Student: The target is a Mu phage protein from Shewanella: MDFNAIAKVTQDYEEACDQKSVLVDYLLKLIDRANGNLGIERVKQEAIKIMDCELAFQHRPVFNPQSDDCYCALDVVFTKNKDVDIIINTFYVHKYGFVFIKNADVYENWLTDREMDLLTDATLRDKVLSPIVSALLKHLEN

The starting minibinder is: SLSIDEGHDLLQQDPEGWMEYIRQAAAEEENPENRERLEQSVAAVEAGRLKRALFLAYVALFQ

Co-folded model of the target and the binder:
């Protein structure tokens, strides 16, 4: 891998992280406006609490060799015990503004340009919060 | 074949050329779900939804 290829991959990831920050900012603002009415509280800069369970957001690069690009994986991390962190869900964010999930055979894109399609409270509830809550409940079954 | 960046540029500069390219790819696609995604990509361009058109092709061709 030459220097120009490394520079491109680095720039792809940085741009994807910018798009990820937009998604997280919209989500956290929704939670703040709800003021507890969703059963979710913001407890840190980028952490939320549901049913006494703390969830944090972490991100990491993902390289796709088919497209020779990097995008951002946004991991939802559940701290089950003080020393145990579990990734319960992941959202993938691309530099061109796609936000998608990789459930079996289903890919969904619902993040669009702020000028043309705005993230709505309903979309954030249905496509982001609902999957997070469902993933958390599965981990609480045992 | 086009890279995702070349596809993005083509879609911005020549949406009709993009649709011709994607229709050909759909005709050759053996996976019915990905073929449907490519057909929906063409429809998305016709509806003026260029970001959606690009995403559908990305999933069908690069995932």
């Amino acid at each position: 891998m030459d220097f120009n290829a490394i520079a491109k991959v680095t720039q792809d990831y940085e741009e994807a992280c910018d798009q990820k920050s937009v998604l997280v900012d919209y989500l956290l603002k929704l939670i703040d406006r709800a003021n507890g009415n969703l059963g979710i509280e913001r407890v840190k800069q980028e952490a939320i609490k549901i049913m006494d369970c703390e969830l944090a957001f972490q991100h990491r690069p993902v390289f796709n060799p088919q497209s020779d690009d990097c995008y951002c994986a946004l991991d939802v991390v559940f701290t089950k015990n003080k020393d145990v962190d579990i990734i319960i869900n992941t959202f993938y964010v691309h530099k061109y503004g796609f936000v998608f999930i990789k459930n079996a055979d289903v890919y969904e894109n619902w993040l669009t340009d702020r000028e043309m399609d705005l993230l709505t409270d309903a979309t954030l509830r249905d496509k982001v919060l609902s999957p997070i809550v469902s993933a958390l409940l599965k981990h609480l079954e045992n | 074949s086009l890279s995702i960046d070349e596809g993005h540029d083509l879609l911005q500069q020549d949406p009709e050329g993009w649709m011709e390219y994607i229709r050909q790819a759909a005709a050759e696609e053996e996976n019915p779900e990905n073929r449907e995604r490519l057909e929906q990509s063409v429809a998305a361009v016709e509806a003026g939804r260029l970001k959606r058109a690009l995403f559908l092709a990305y999933v069908a061709l690069f995932q």

All structures and binding outcomes here are model predictions, not measurements.

Suppose the binder carries R37E and F62Y. Is it a poorer binder?

Tutor: Yes, it is predicted to be much poorer. Binder F62, in helix 4, rests against target Q66 and S67, and its backbone hydrogen-bonds to target N64. Tyrosine keeps only the S67 contact. Binder position 37 also loses its faint contacts, so either mutation may contribute. The starting sequence remains the working design.

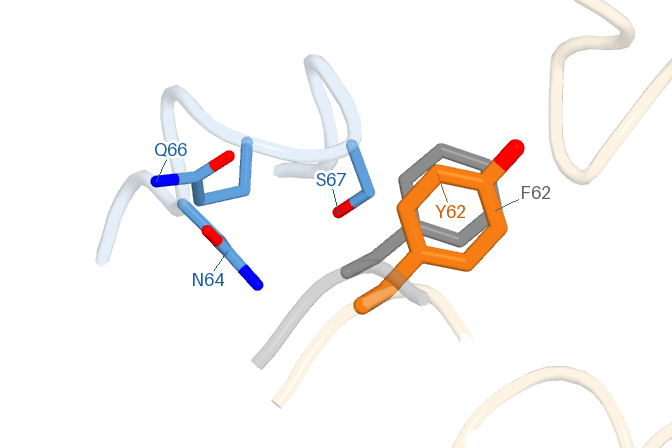
F62Y beside target N64, Q66 and S67, with the old side chain gray, the new one orange and target residues blue. Each close-up shows one of several predicted models, with close polar atoms joined by dashes; the text goes by what most predictions agree on, which may be fewer bonds.

Student: What happens to binding with F55L and Y58F?

Tutor: It probably deteriorates sharply, and the binder cannot be placed reliably. Binder F55 lies across target F98, F100 and Y107 through N109, while binder Y58 hydrogen-bonds to target N64 and D69. Leucine offers less surface and phenylalanine lacks the hydroxyl, so both changes plausibly hurt.

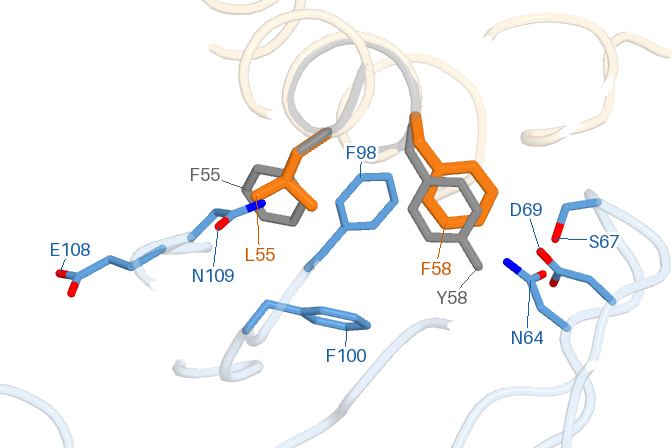
F55L and Y58F, overlaid on the earlier pose, near target N64, D69, F98 and F100.

Student: Do E33S, R37Y, L54S and F62G reduce affinity?

Tutor: Yes, predicted affinity falls steeply, leaving no dependable structure. Binder L54 sits against target Y96 and F98. Shrinking both it and binder F62 probably strips away nonpolar packing.

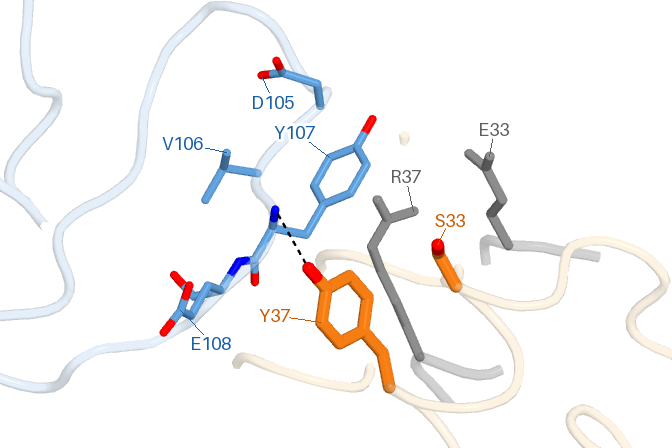
R37Y and E33S near target D105, V106 and Y107.

Student: Would I4M and D5Y make a poorer binder?

Tutor: Yes, a far poorer one is expected, with its placement uncertain. In helix 1, binder I4 touches target Y96, while binder D5 hydrogen-bonds to that tyrosine and forms salt bridges with target K8 and K95. An uncharged replacement cannot make those bridges, which may explain the loss.

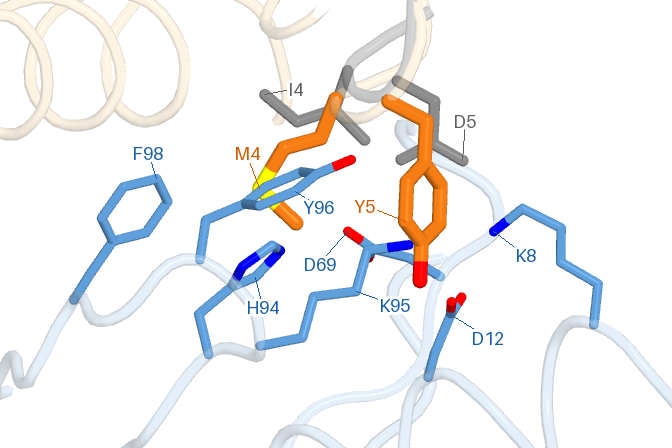
D5Y and I4M, overlaid on the earlier pose, near target K8, K95 and Y96.

Student: How does binding respond to E33I and G48A?

Tutor: It probably worsens greatly, and no clear pose emerges. The contacts don't explain this: binder E33 sits near the like-charged target D105, and binder G48 has no steady partner.

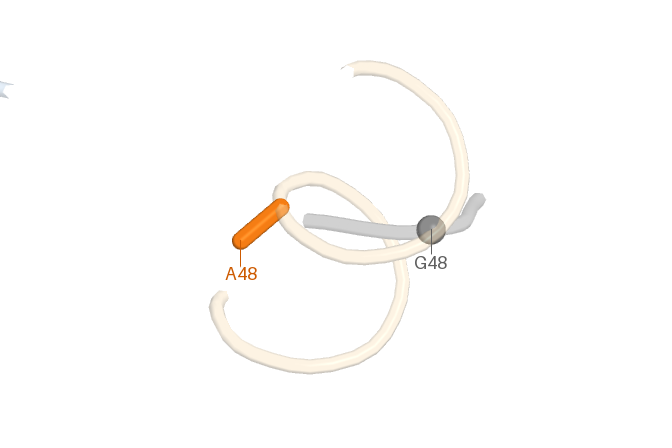
G48A, overlaid on the earlier pose, with no target residue close enough to draw.

Student: Do N31D, Q40E, R49E and R52L lower affinity?

Tutor: No, predicted affinity increases. Binder position 49 gives up its salt bridge with target D117 and hydrogen-bonds to the backbone of target D113, despite their like charges. Binder K51 takes over the D117 bridge, binder L52 settles against target N109, and the backbone of binder residues 50 to 52 bonds to D113.

An aspartate suits the free backbone NH groups at the start of a helix, so target D113 may be capping helix 4. Binder positions 31 and 40 make no lasting contact, but no single mutation can be credited. All four enter the working design.

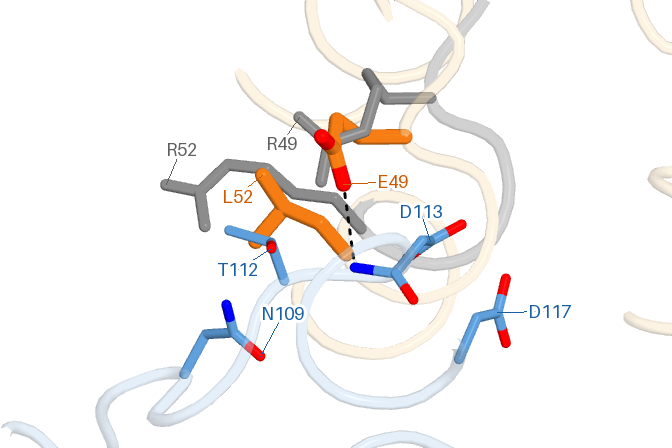
R49E and R52L near target N109, D113 and D117.

Student: Suppose we add I4M, E49Q, F62L and Q63W. Is the binder poorer?

Tutor: Yes, much poorer in the prediction, with no trustworthy pose. Binder Q63 touches and hydrogen-bonds to target Y107. Bulky tryptophan may not fit there, and leucine may not replace the ring of binder F62.

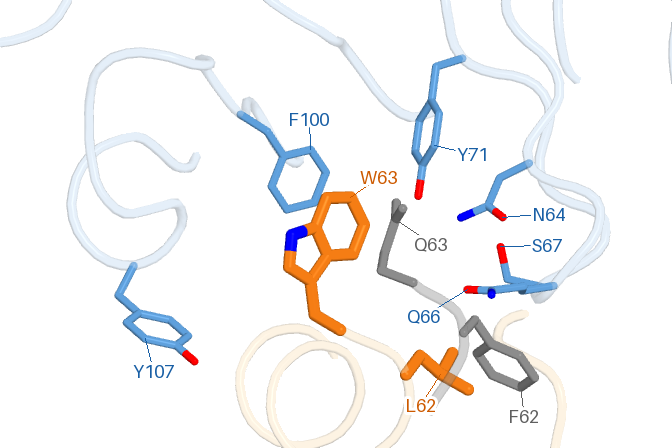
Q63W and F62L near target Q66, S67 and Y107.

Student: What happens with G7I and L50N?

Tutor: Binding probably improves, and both join the working design. The contacts offer no clear reason. Binder I7 has no steady partner, and binder N50 keeps the backbone bond to target D113. Elsewhere, binder E49 loses its hydrogen bond, binder L54 leaves target Y96, and binder D5 nears the like-charged target D12.

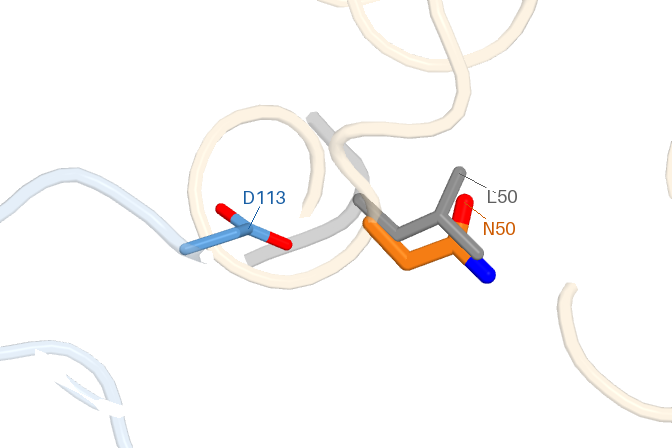
L50N beside target D113.

Student: Do H8L, E49A, N50K and K51E reduce affinity?

Tutor: Yes, computed affinity drops heavily, and the binding mode is unresolved. K51E reverses the charge that pairs with target D117, probably bringing repulsion, while H8L may disturb packing against target Y96.

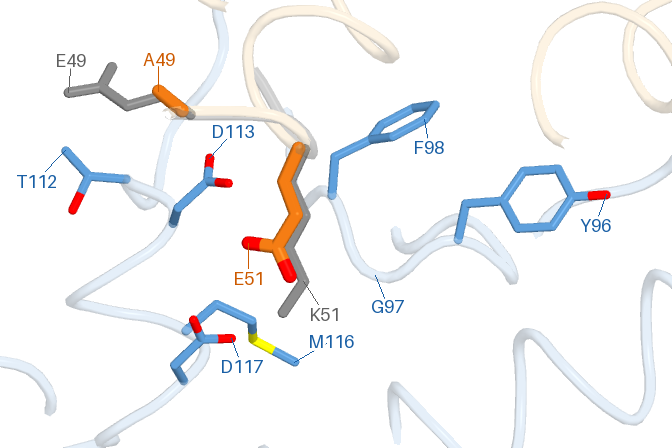
K51E and E49A, overlaid on the earlier pose, near target D113 and D117.

Student: Would the binder be poorer with K51Y and F62Q?

Tutor: Yes, it is modelled as far poorer, without a settled position. Tyrosine lacks the positive charge that suits target D117, and glutamine has no ring to lay against target Q66 and S67. Either could matter.

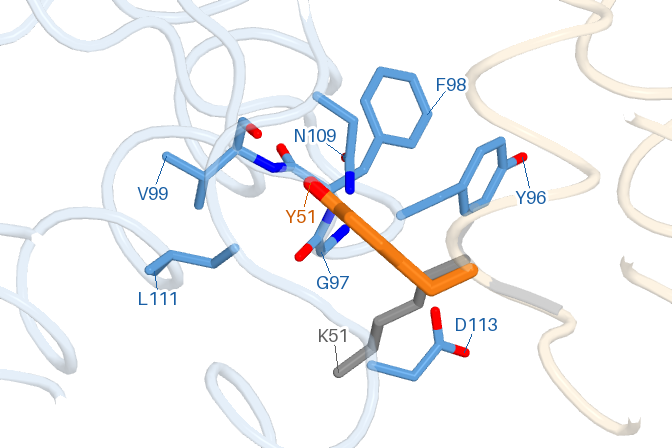
K51Y, overlaid on the earlier pose, near target G97, F98 and D113.

Student: What do D9E and N50D do to binding?

Tutor: It probably deteriorates badly. Binder position 9 has no stable contact either way, but position 50 loses its backbone bond to target D113. Repulsion between the two aspartates is a reasonable inference.

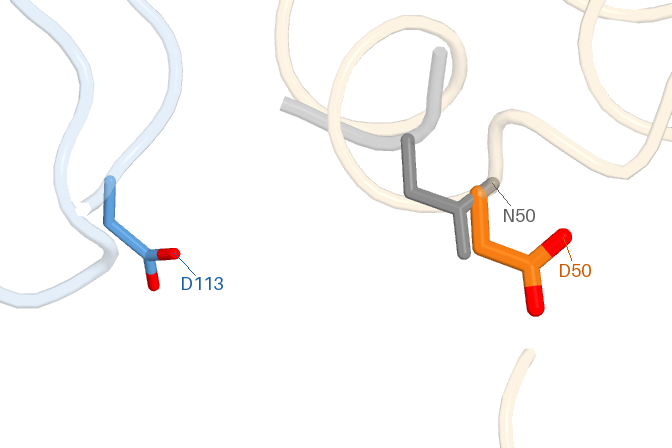
N50D beside target D113.

Student: Is affinity reduced by I4K, E49M, F55Q and F62V?

Tutor: Yes, a large decrease is predicted, and the complex is uncertain. This round removes the rings of binder F55 and F62 together. Polar glutamine seems a poor match for target F98 and F100, though its effect is not isolated.

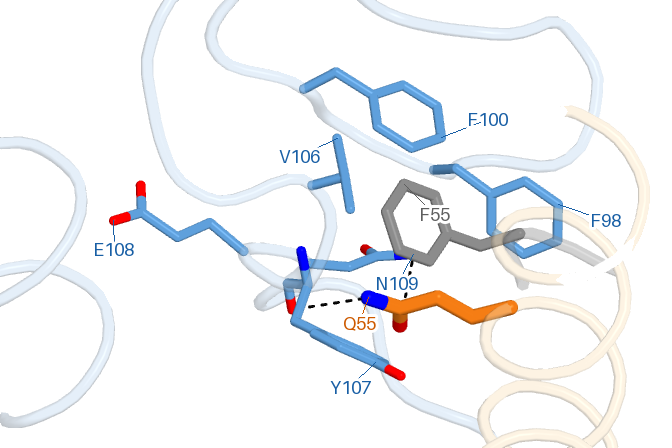
F55Q near target F98, F100 and Y107.

Student: Suppose K51Q and L54I are present. Is this a poorer binder?

Tutor: Yes, a much poorer one is predicted. Binder I54 still touches target F98, and binder Q51 keeps the contacts with target G97 and D113. The salt bridge to target D117 disappears, suggesting that the charge matters, although isoleucine's branching could also contribute.

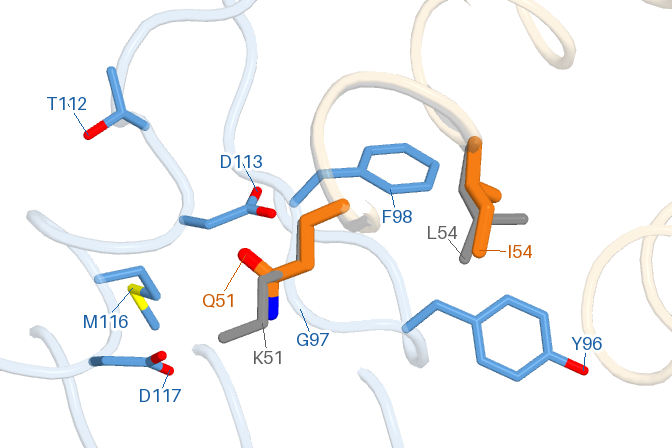
K51Q and L54I near target F98, D113 and D117.

Student: What happens when the binder carries D5Y, E49D, K51Y and F55S?

Tutor: Binding probably weakens severely, with no reliable arrangement to inspect. Likely causes include removing the salt-bridging charges of binder D5 and K51 and the broad ring of binder F55.

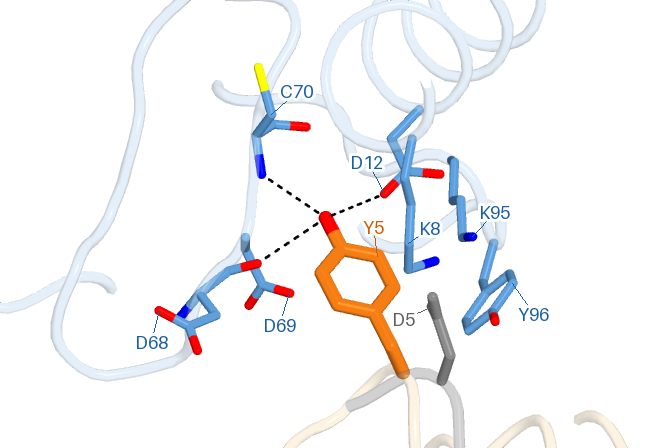
D5Y near target K8, K95 and Y96.

Student: Do G48D, E49K, L54M and Y58E lower affinity?

Tutor: Yes, expected affinity plunges, and the pose is doubtful. Binder Y58 hydrogen-bonds to target N64, S67 and D69 and nestles against target Y71, H94 and F98. Glutamate would probably sacrifice that packing and repel D69.

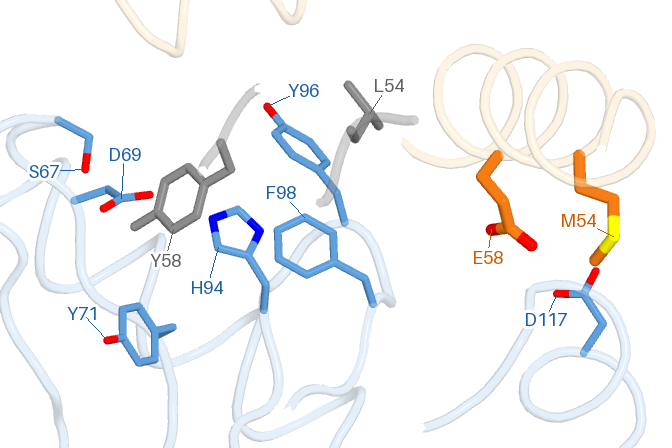
Y58E and L54M, overlaid on the earlier pose, near target D69, Y71, H94 and F98.

Student: Would G48N, L52R, F55L and F62W leave the binder poorer?

Tutor: Yes, far poorer by prediction, with no convincing fit. Binder L52, which lies against target N109, reverts to arginine, while binder position 55 shrinks and 62 grows. Any of these could upset the packing of helix 4.

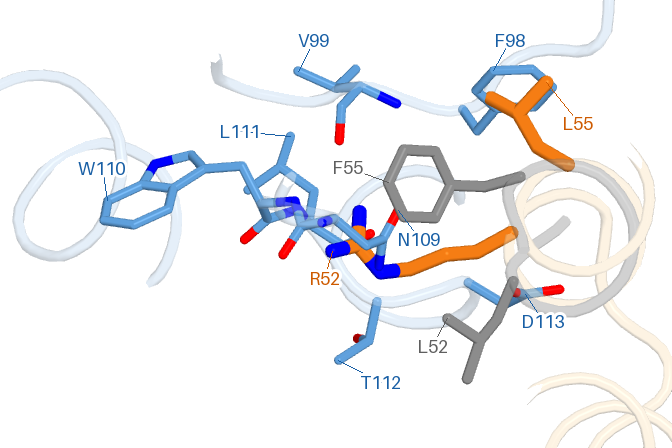
F55L and L52R, overlaid on the earlier pose, near target F98, N109 and D113.

Student: How does binding fare with F55M and V59N?

Tutor: It probably declines steeply. Methionine reaches target F98 and N109 but misses F100, Y107 and E108, and asparagine gives up valine's packing on target Y107. Binder N50 and K51 also lose their backbone bonds to target D113. Binder Y58 gains contacts, apparently too little to compensate.

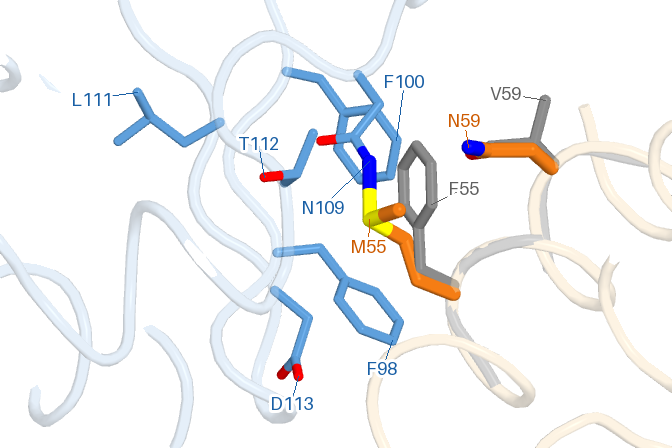
F55M and V59N near target F98, F100 and N109, with the old binder overlaid on the new pose.

Student: Do D5E and N50E reduce affinity?

Tutor: Yes, modelled affinity decreases greatly. Binder E5 keeps the salt bridges but loses the hydrogen bond to target Y96, and binder Y58 slips off target Y71. Binder E50 loses the bond to target D113, as aspartate does there, again suggesting repulsion.

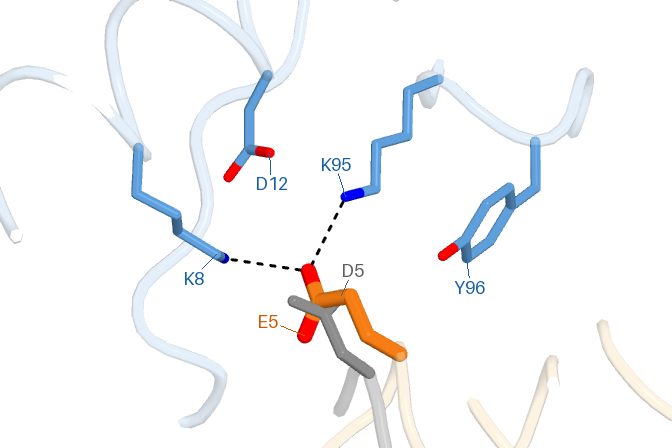
D5E near target K8, D12, K95 and Y96.

Student: Suppose we introduce W18Y and V59I. Does the binder become poorer?

Tutor: No, it is predicted to be better, and the working design takes both. Binder position 18, in helix 2, has no steady target contact before or after. Binder I59 meets target Y107 as valine does. Its extra carbon may fill the space better, but the contacts don't settle which mutation helps.

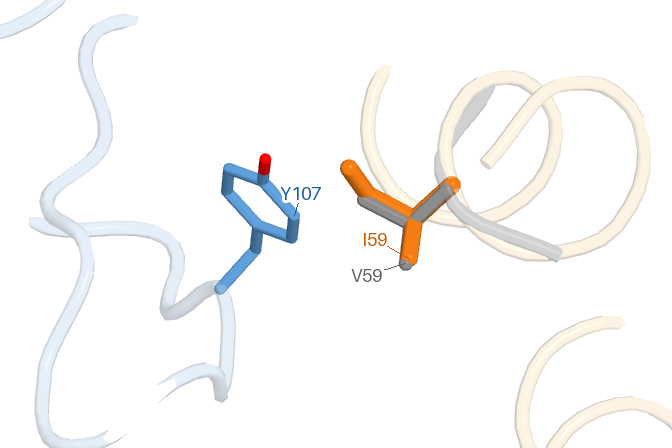
V59I beside target Y107.

Student: Which design is best overall?

Tutor: The one carrying G7I, W18Y, N31D, Q40E, R49E, L50N, R52L and V59I. It is predicted to bind far better than the start, with a confidently modelled interface.

Its sequence is: SLSIDEIHDLLQQDPEGYMEYIRQAAAEEEDPENRERLEESVAAVEAGENKLALFLAYIALFQ

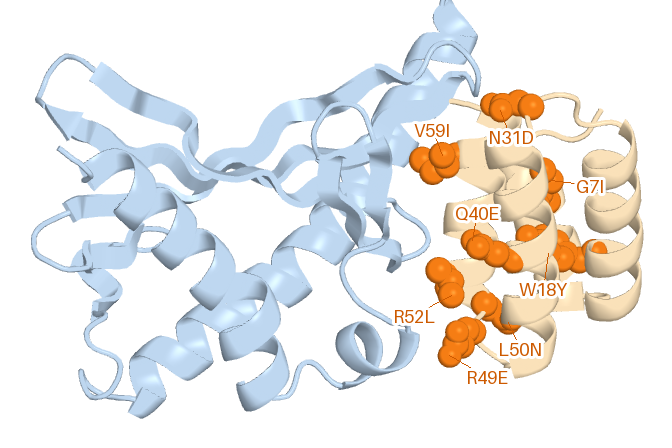
The final complex, with the target pale blue, the binder pale orange and side chains that differ from the start as orange spheres.

Student: What does this target want from a binder?

Tutor: The predictions favor an aromatic face on binder helix 4: phenylalanine at 55 against target F98, F100 and Y107, tyrosine at 58 bonding to target N64, S67 and D69, and phenylalanine at 62 against target Q66 and S67. Around these, they favor leucine at binder positions 52 and 54 and a branched nonpolar residue such as isoleucine at 59.

They also favor matched charges, with binder D5 facing target K8 and K95, and binder K51 facing target D117. Binder H8 rests on target Y96, and a neutral residue at binder position 50 appears to let the start of helix 4 bond to target D113.

The predictions disfavor acids at binder position 50, removing the charge at 5 or 51, and replacing the aromatic residues at 55, 58 or 62. Because every round combines mutations, each of these preferences remains an inference.